# Substitutions in a nanobody designed against a MerR-family regulator

Target, a MerR-family transcriptional regulator from Actinomycetes (possibly a single domain): MPDAANFDDVDYPTYTTGQVARMLTVQQAFLRSLDAADIITPQRSPGGHRRYSRRQVTLIVRLREQLDEGHTLAAAVRITDLQDQLEQAHTEISRLRNQPRQ

Starting binder, a 115-residue nanobody: QVQLVESGGALVQPGGSLRLSCAASGFTSKILIVRWYRQAPGKEREWVAGMYVRSGKTSYEDSVKGRFTISRDDARNTVYLQMNSLKPEDTAVYYCNVISRYDYWGQGTQVTVSS

The site was largely helical. Target residues M23, L24, T58 and V61 formed a mostly nonpolar patch, accompanied by the acidic E65, D68, E69, D84 and E87 and the basic R22, R54, R62 and R64. The binder met this surface with all three CDR loops and part of its framework. Numbering is sequential along each chain, without an antibody scheme, and both chains have an R54.

All structures and binding outcomes were computed, not measured. Each step made one substitution in the best design so far.

## 1. L32V

Computationally, the binder carrying L32V in CDR1 bound far less favorably than the starting design. The leucine had rested against target V61, R62 and E65, whereas the valine variant yielded no reliable model of the complex. Valine is shorter and branches close to the backbone, so it probably could not fill the same space.

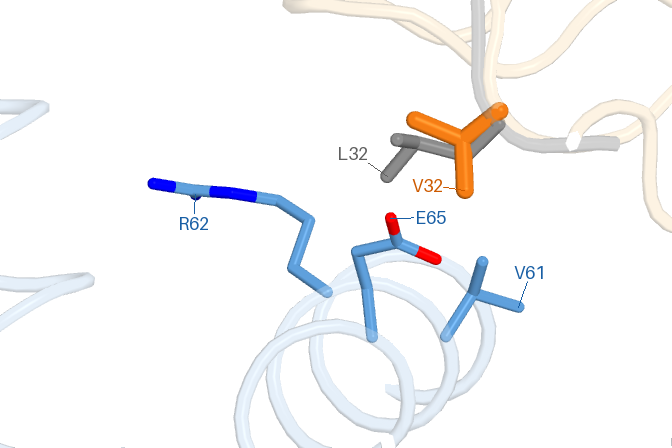
L32V superimposed on the earlier pose near target V61, R62 and E65, with the old side chain in gray, the new one in orange and target residues in blue. In every panel, a dashed line is a polar contact in that particular model; the text follows the consensus of the predictions, so the two can differ.

## 2. Y102H

Y102H, in CDR3, greatly improved predicted engagement relative to the starting design. The tyrosine had only grazed target T58, while the histidine formed a hydrogen bond with target E87. A smaller ring able to donate a hydrogen bond plausibly suited this acidic part of the site, although the gain could also have come from removing the tyrosine. Y102H was carried forward.

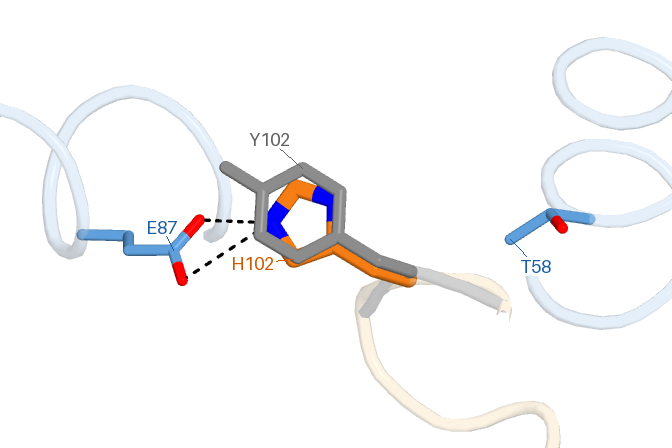
Y102H with target T58 and E87.

## 3. L32S

The modelled interface with L32S was worse than that of the best design so far. Serine made only glancing contact with target V61 and E65, and none with R62. Elsewhere, binder E61 lost a salt bridge to target R22, and binder R101 lost its packing against target E87. A small polar side chain apparently could not replace the nonpolar surface of leucine.

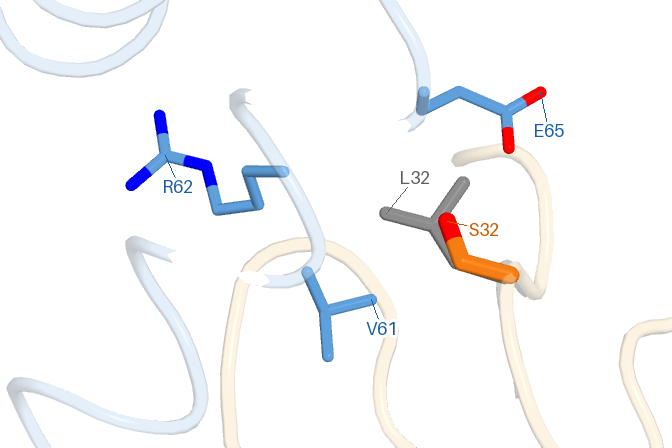
L32S with target V61, R62 and E65.

## 4. K30F

The binder carrying K30F in CDR1 was predicted to bind far less favorably than the best design so far. The lysine had formed salt bridges with target E65 and E69, and with phenylalanine the binder could not be placed reliably. A bulky, uncharged ring was presumably a poor partner for a pair of carboxylates.

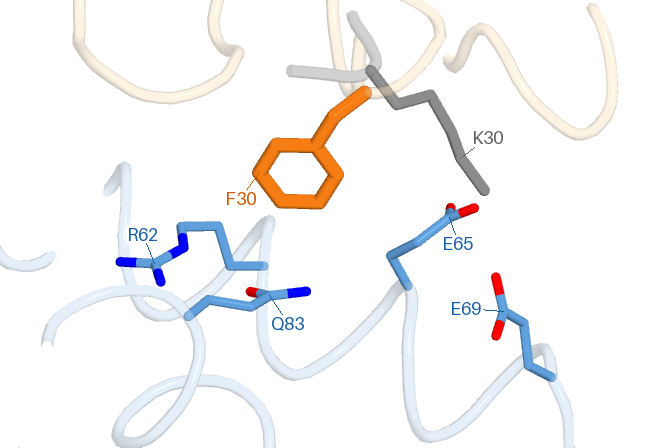
K30F superimposed on the earlier pose near target R62, E65, E69 and Q83.

## 5. K30Q

K30Q reduced predicted engagement relative to the best design so far. Glutamine lost the salt bridges to target E65 and E69 and only brushed E65. Its flexible, polar side chain was less disruptive than phenylalanine, but the two results together suggested that the positive charge mattered here.

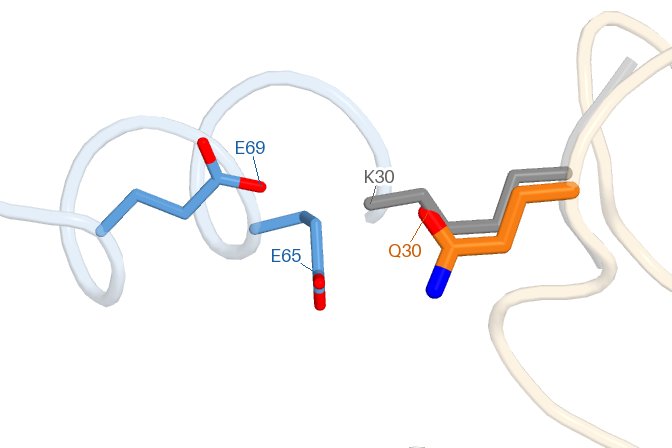
K30Q with target E65 and E69.

## 6. L32Y

The predicted interface with L32Y was far worse than that of the best design so far. No dependable binding geometry emerged once tyrosine replaced the leucine lying against target V61, R62 and E65. The ring may have been too large for this space. Since valine and serine had also fared poorly, the position appeared sensitive to both size and shape.

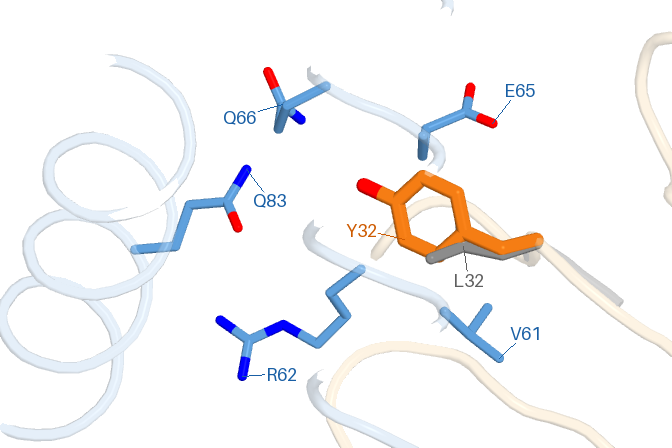
L32Y superimposed on the earlier pose near target V61, R62, E65, Q66 and Q83.

## 7. D103E

Computationally, the binder carrying D103E in CDR3 bound more favorably than the best design so far. Aspartate had formed a salt bridge with target R54. Glutamate kept that bridge and also packed against the arginine, probably because its extra methylene gave it more reach. The gain came despite the loss of the salt bridge from binder E61 to target R22 and the packing of binder R101 on target E87. D103E was retained alongside Y102H.

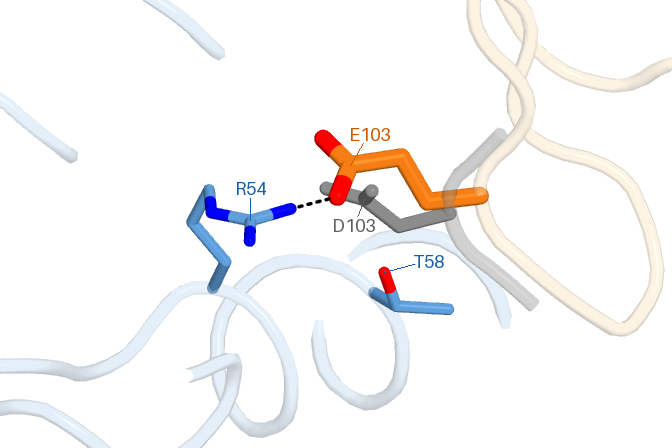
D103E with target R54 and T58.

## 8. I99A

I99A, in CDR3, sharply reduced predicted engagement relative to the best design so far. Isoleucine had covered target T58 and V61, and the alanine variant gave no trustworthy model of the complex. Trimming the side chain to a methyl group likely left a gap over the nonpolar patch.

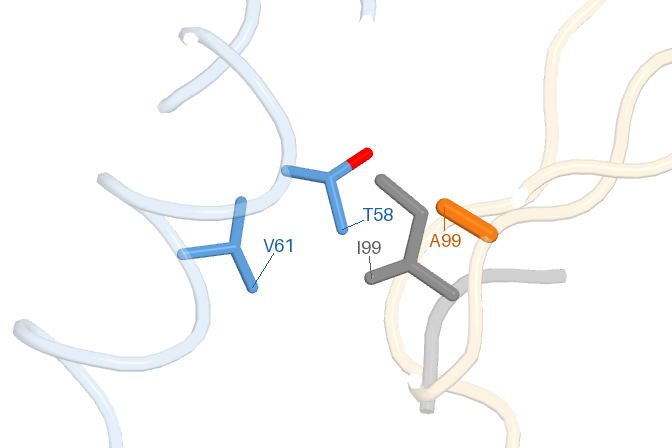
I99A with target T58 and V61.

## 9. L32Y

The modelled interface with L32Y, now tested in the design containing Y102H+D103E, was far worse than that of the best design so far. As in step 6, exchanging the leucine against target V61, R62 and E65 for tyrosine left the binder without a reliable placement. The glutamate at binder position 103 did not offset the apparent mismatch in CDR1.

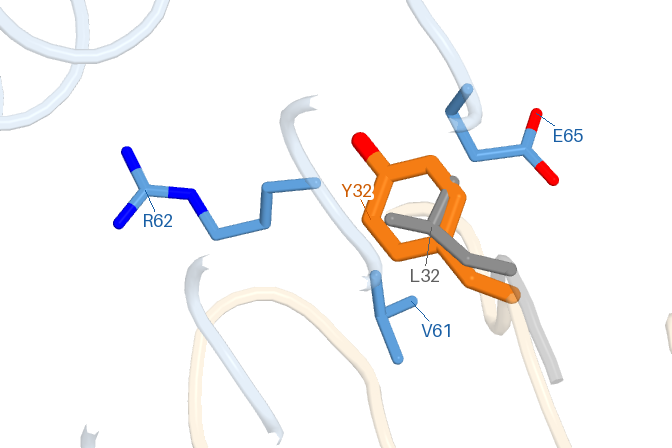
L32Y with target V61, R62 and E65.

## 10. R101V

The binder carrying R101V in CDR3 was predicted to bind less favorably than the best design so far. The arginine had packed against target R62 and Q83, despite sharing a positive charge with R62. Valine removed that possible repulsion but made only marginal contact with target T58, R62, D84 and E87. Binder R54 also stopped packing against target E65. The loss of reach, charge or both seemed to outweigh any relief.

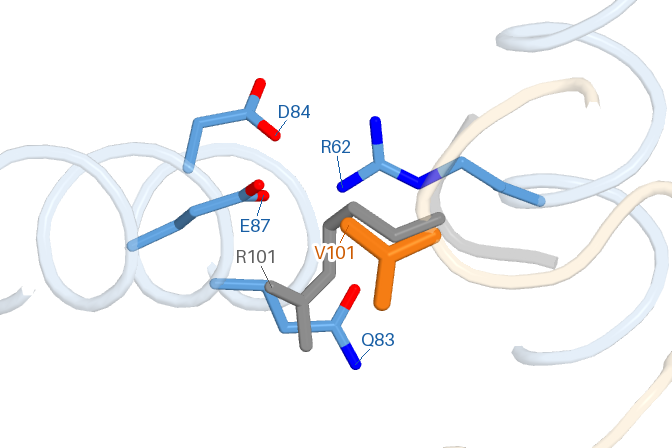
R101V with target R62, Q83, D84 and E87.

## 11. R54K

R54K, in the binder's CDR2, left predicted engagement comparable to that of the best design so far. The arginine had packed against target E65 and E69 and formed salt bridges with both, whereas lysine made little contact with either. These contacts did not explain the unchanged outcome, though a nearby positive charge may have been enough. The arginine was kept.

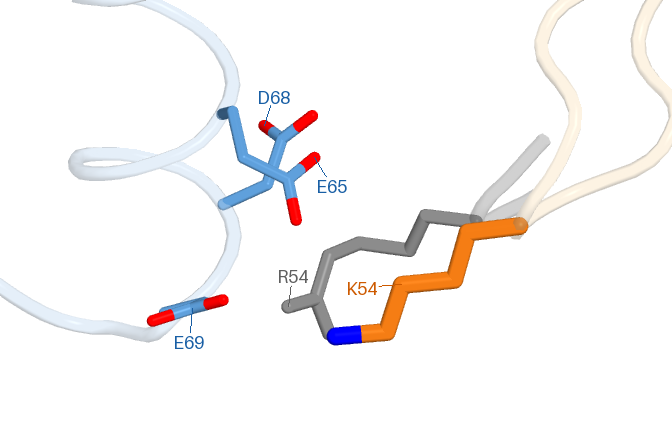
Binder R54K with target E65, D68 and E69.

## 12. E103Q

The predicted interface with E103Q was far worse than that of the best design so far. Glutamate had provided both packing and a salt bridge to target R54. With glutamine, the binder adopted a different pose, in which this residue only skimmed target R22 and M23. Because the two side chains are nearly the same size, the negative charge probably helped set the binder's orientation.

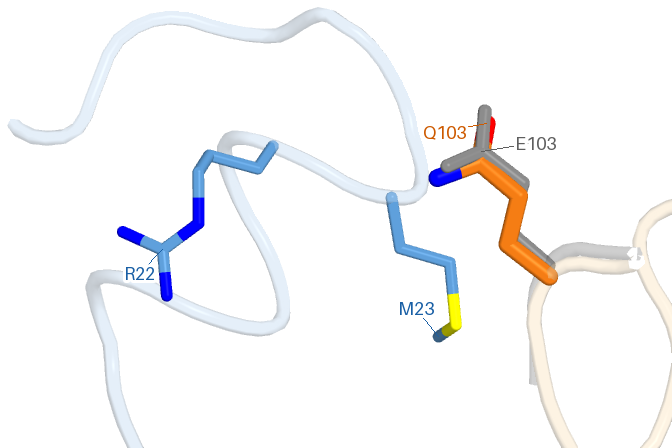
E103Q near target R22 and M23, with the earlier binder superimposed on the new pose.

## 13. I99V

Computationally, the binder carrying I99V bound less favorably than the best design so far. Valine preserved the packing on target V61 but no longer reached T58, and binder R54 lost its packing against target E65. The penalty was smaller than with alanine, consistent with a fit that worsened as nonpolar bulk was removed.

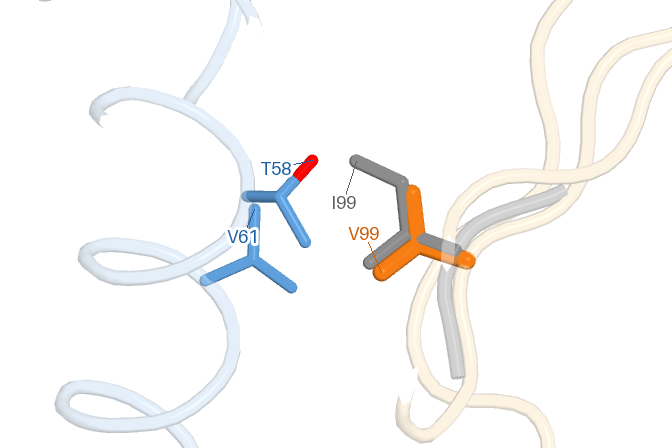
I99V with target T58 and V61.

## 14. H102I

With H102I, predicted engagement was similar to that of the best design so far. Isoleucine gave up the histidine's hydrogen bond and packing with target E87 and lay only lightly against T58. Meanwhile, binder R101 gained a salt bridge to target D84. Binder R54 lost its bridge to target E69 but gained packing and a backbone hydrogen bond with D68.

These shifts may have compensated for the loss. The hydrogen bond to E87 thus appeared dispensable, and may not have been the whole reason for the gain in step 2. Histidine was kept.

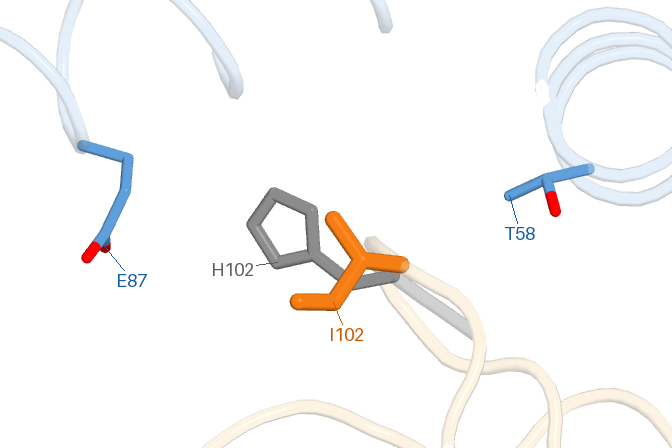
H102I with target T58 and E87.

## 15. I33M

The modelled interface with I33M in CDR1 was better than that of the best design so far. Isoleucine had packed against target V61 alone, while methionine contacted both V61 and L24. Its longer, unbranched side chain presumably let it cover more of the nonpolar patch. I33M was carried forward with Y102H+D103E.

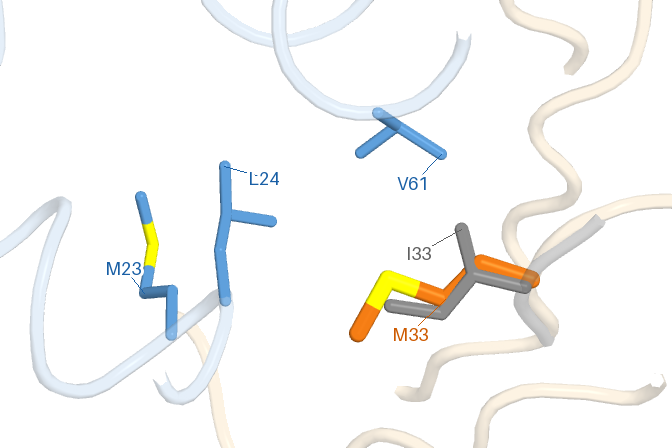
I33M with target M23, L24 and V61.

## 16. K57R

The binder carrying K57R in CDR2 was predicted to bind about as well as the best design so far. Both side chains packed against T25, in a target loop, and both placed a positive charge near target R64. Binder R101 gained a hydrogen bond to the backbone of target Q83, with no evident overall benefit. The local chemistry was essentially unchanged, and lysine was kept.

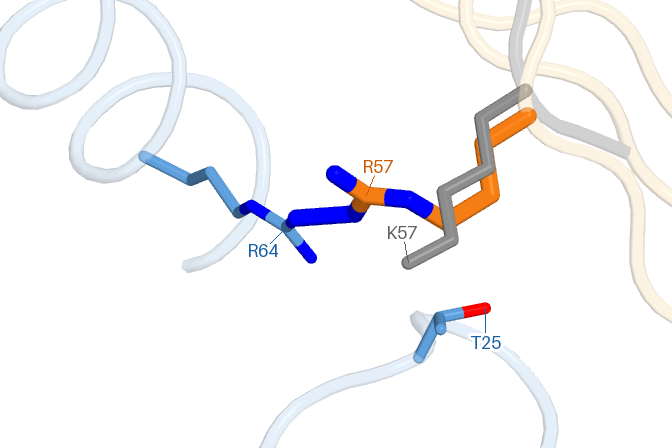
K57R with target T25 and R64.

## 17. R101K

R101K left predicted engagement comparable to that of the best design so far. In this design, the arginine formed a salt bridge with target E87 while sitting near the like-charged R62. Lysine instead packed against target Q83 and E87 and made a hydrogen bond to the Q83 backbone. Given the result with valine, a long, basic side chain seemed to matter more than any particular contact. The substitution was not adopted.

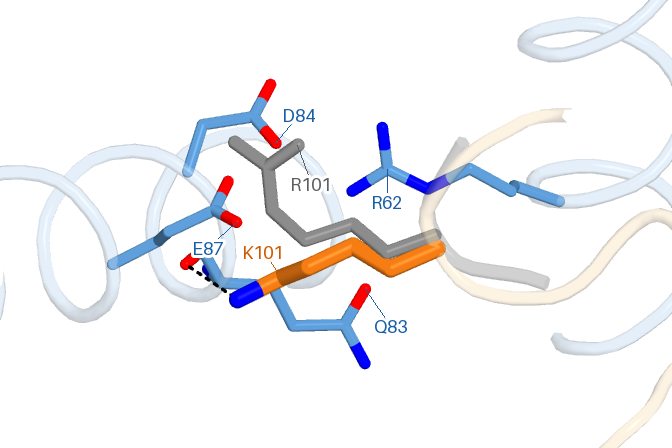
R101K with target R62, Q83, D84 and E87.

## Final design

The best design overall carried I33M+Y102H+D103E. It was predicted to bind far more favorably than the starting design, and its interface was modelled with confidence.

Final sequence: QVQLVESGGALVQPGGSLRLSCAASGFTSKILMVRWYRQAPGKEREWVAGMYVRSGKTSYEDSVKGRFTISRDDARNTVYLQMNSLKPEDTAVYYCNVISRHEYWGQGTQVTVSS

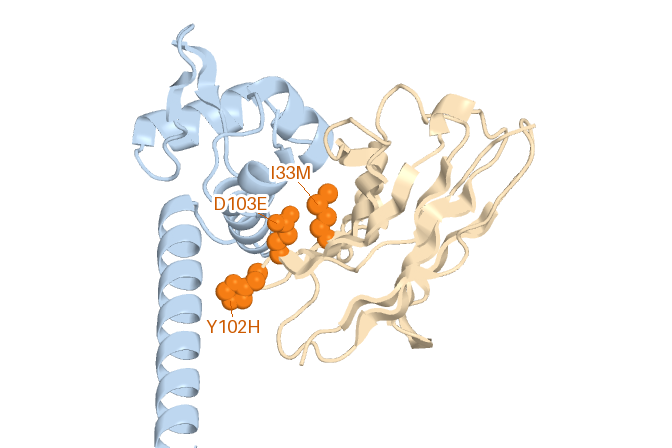
The final complex, with the target in pale blue, the binder in pale orange and the side chains of I33M+Y102H+D103E as orange spheres.

## What the predictions favor at this site

The predictions favored closely fitted nonpolar side chains around target V61. Leucine at binder position 32 outperformed smaller and aromatic replacements. Isoleucine at 99 covered target T58 and V61, and methionine at 33 extended the contact to target L24.

They also favored complementary charges around this core: lysine at binder position 30 for target E65 and E69, and an acid at 103 for target R54, with glutamate preferred to aspartate.

Other binder positions allowed more choice. Lysine and arginine performed similarly at 54, 57 and 101, although uncharged residues were never tried at 54 or 57. At 102, histidine was much preferred to tyrosine, and isoleucine was comparable to histidine. Binder R45, W47, Y52, S59 and W105 contacted target F7, M23 or L24 in the final model, but their importance was not tested.

The changes to avoid, according to the predictions, were shrinking binder L32 or I99, placing an aromatic ring at 30 or 32, neutralizing 30 or 103, and using a short nonpolar side chain at 101.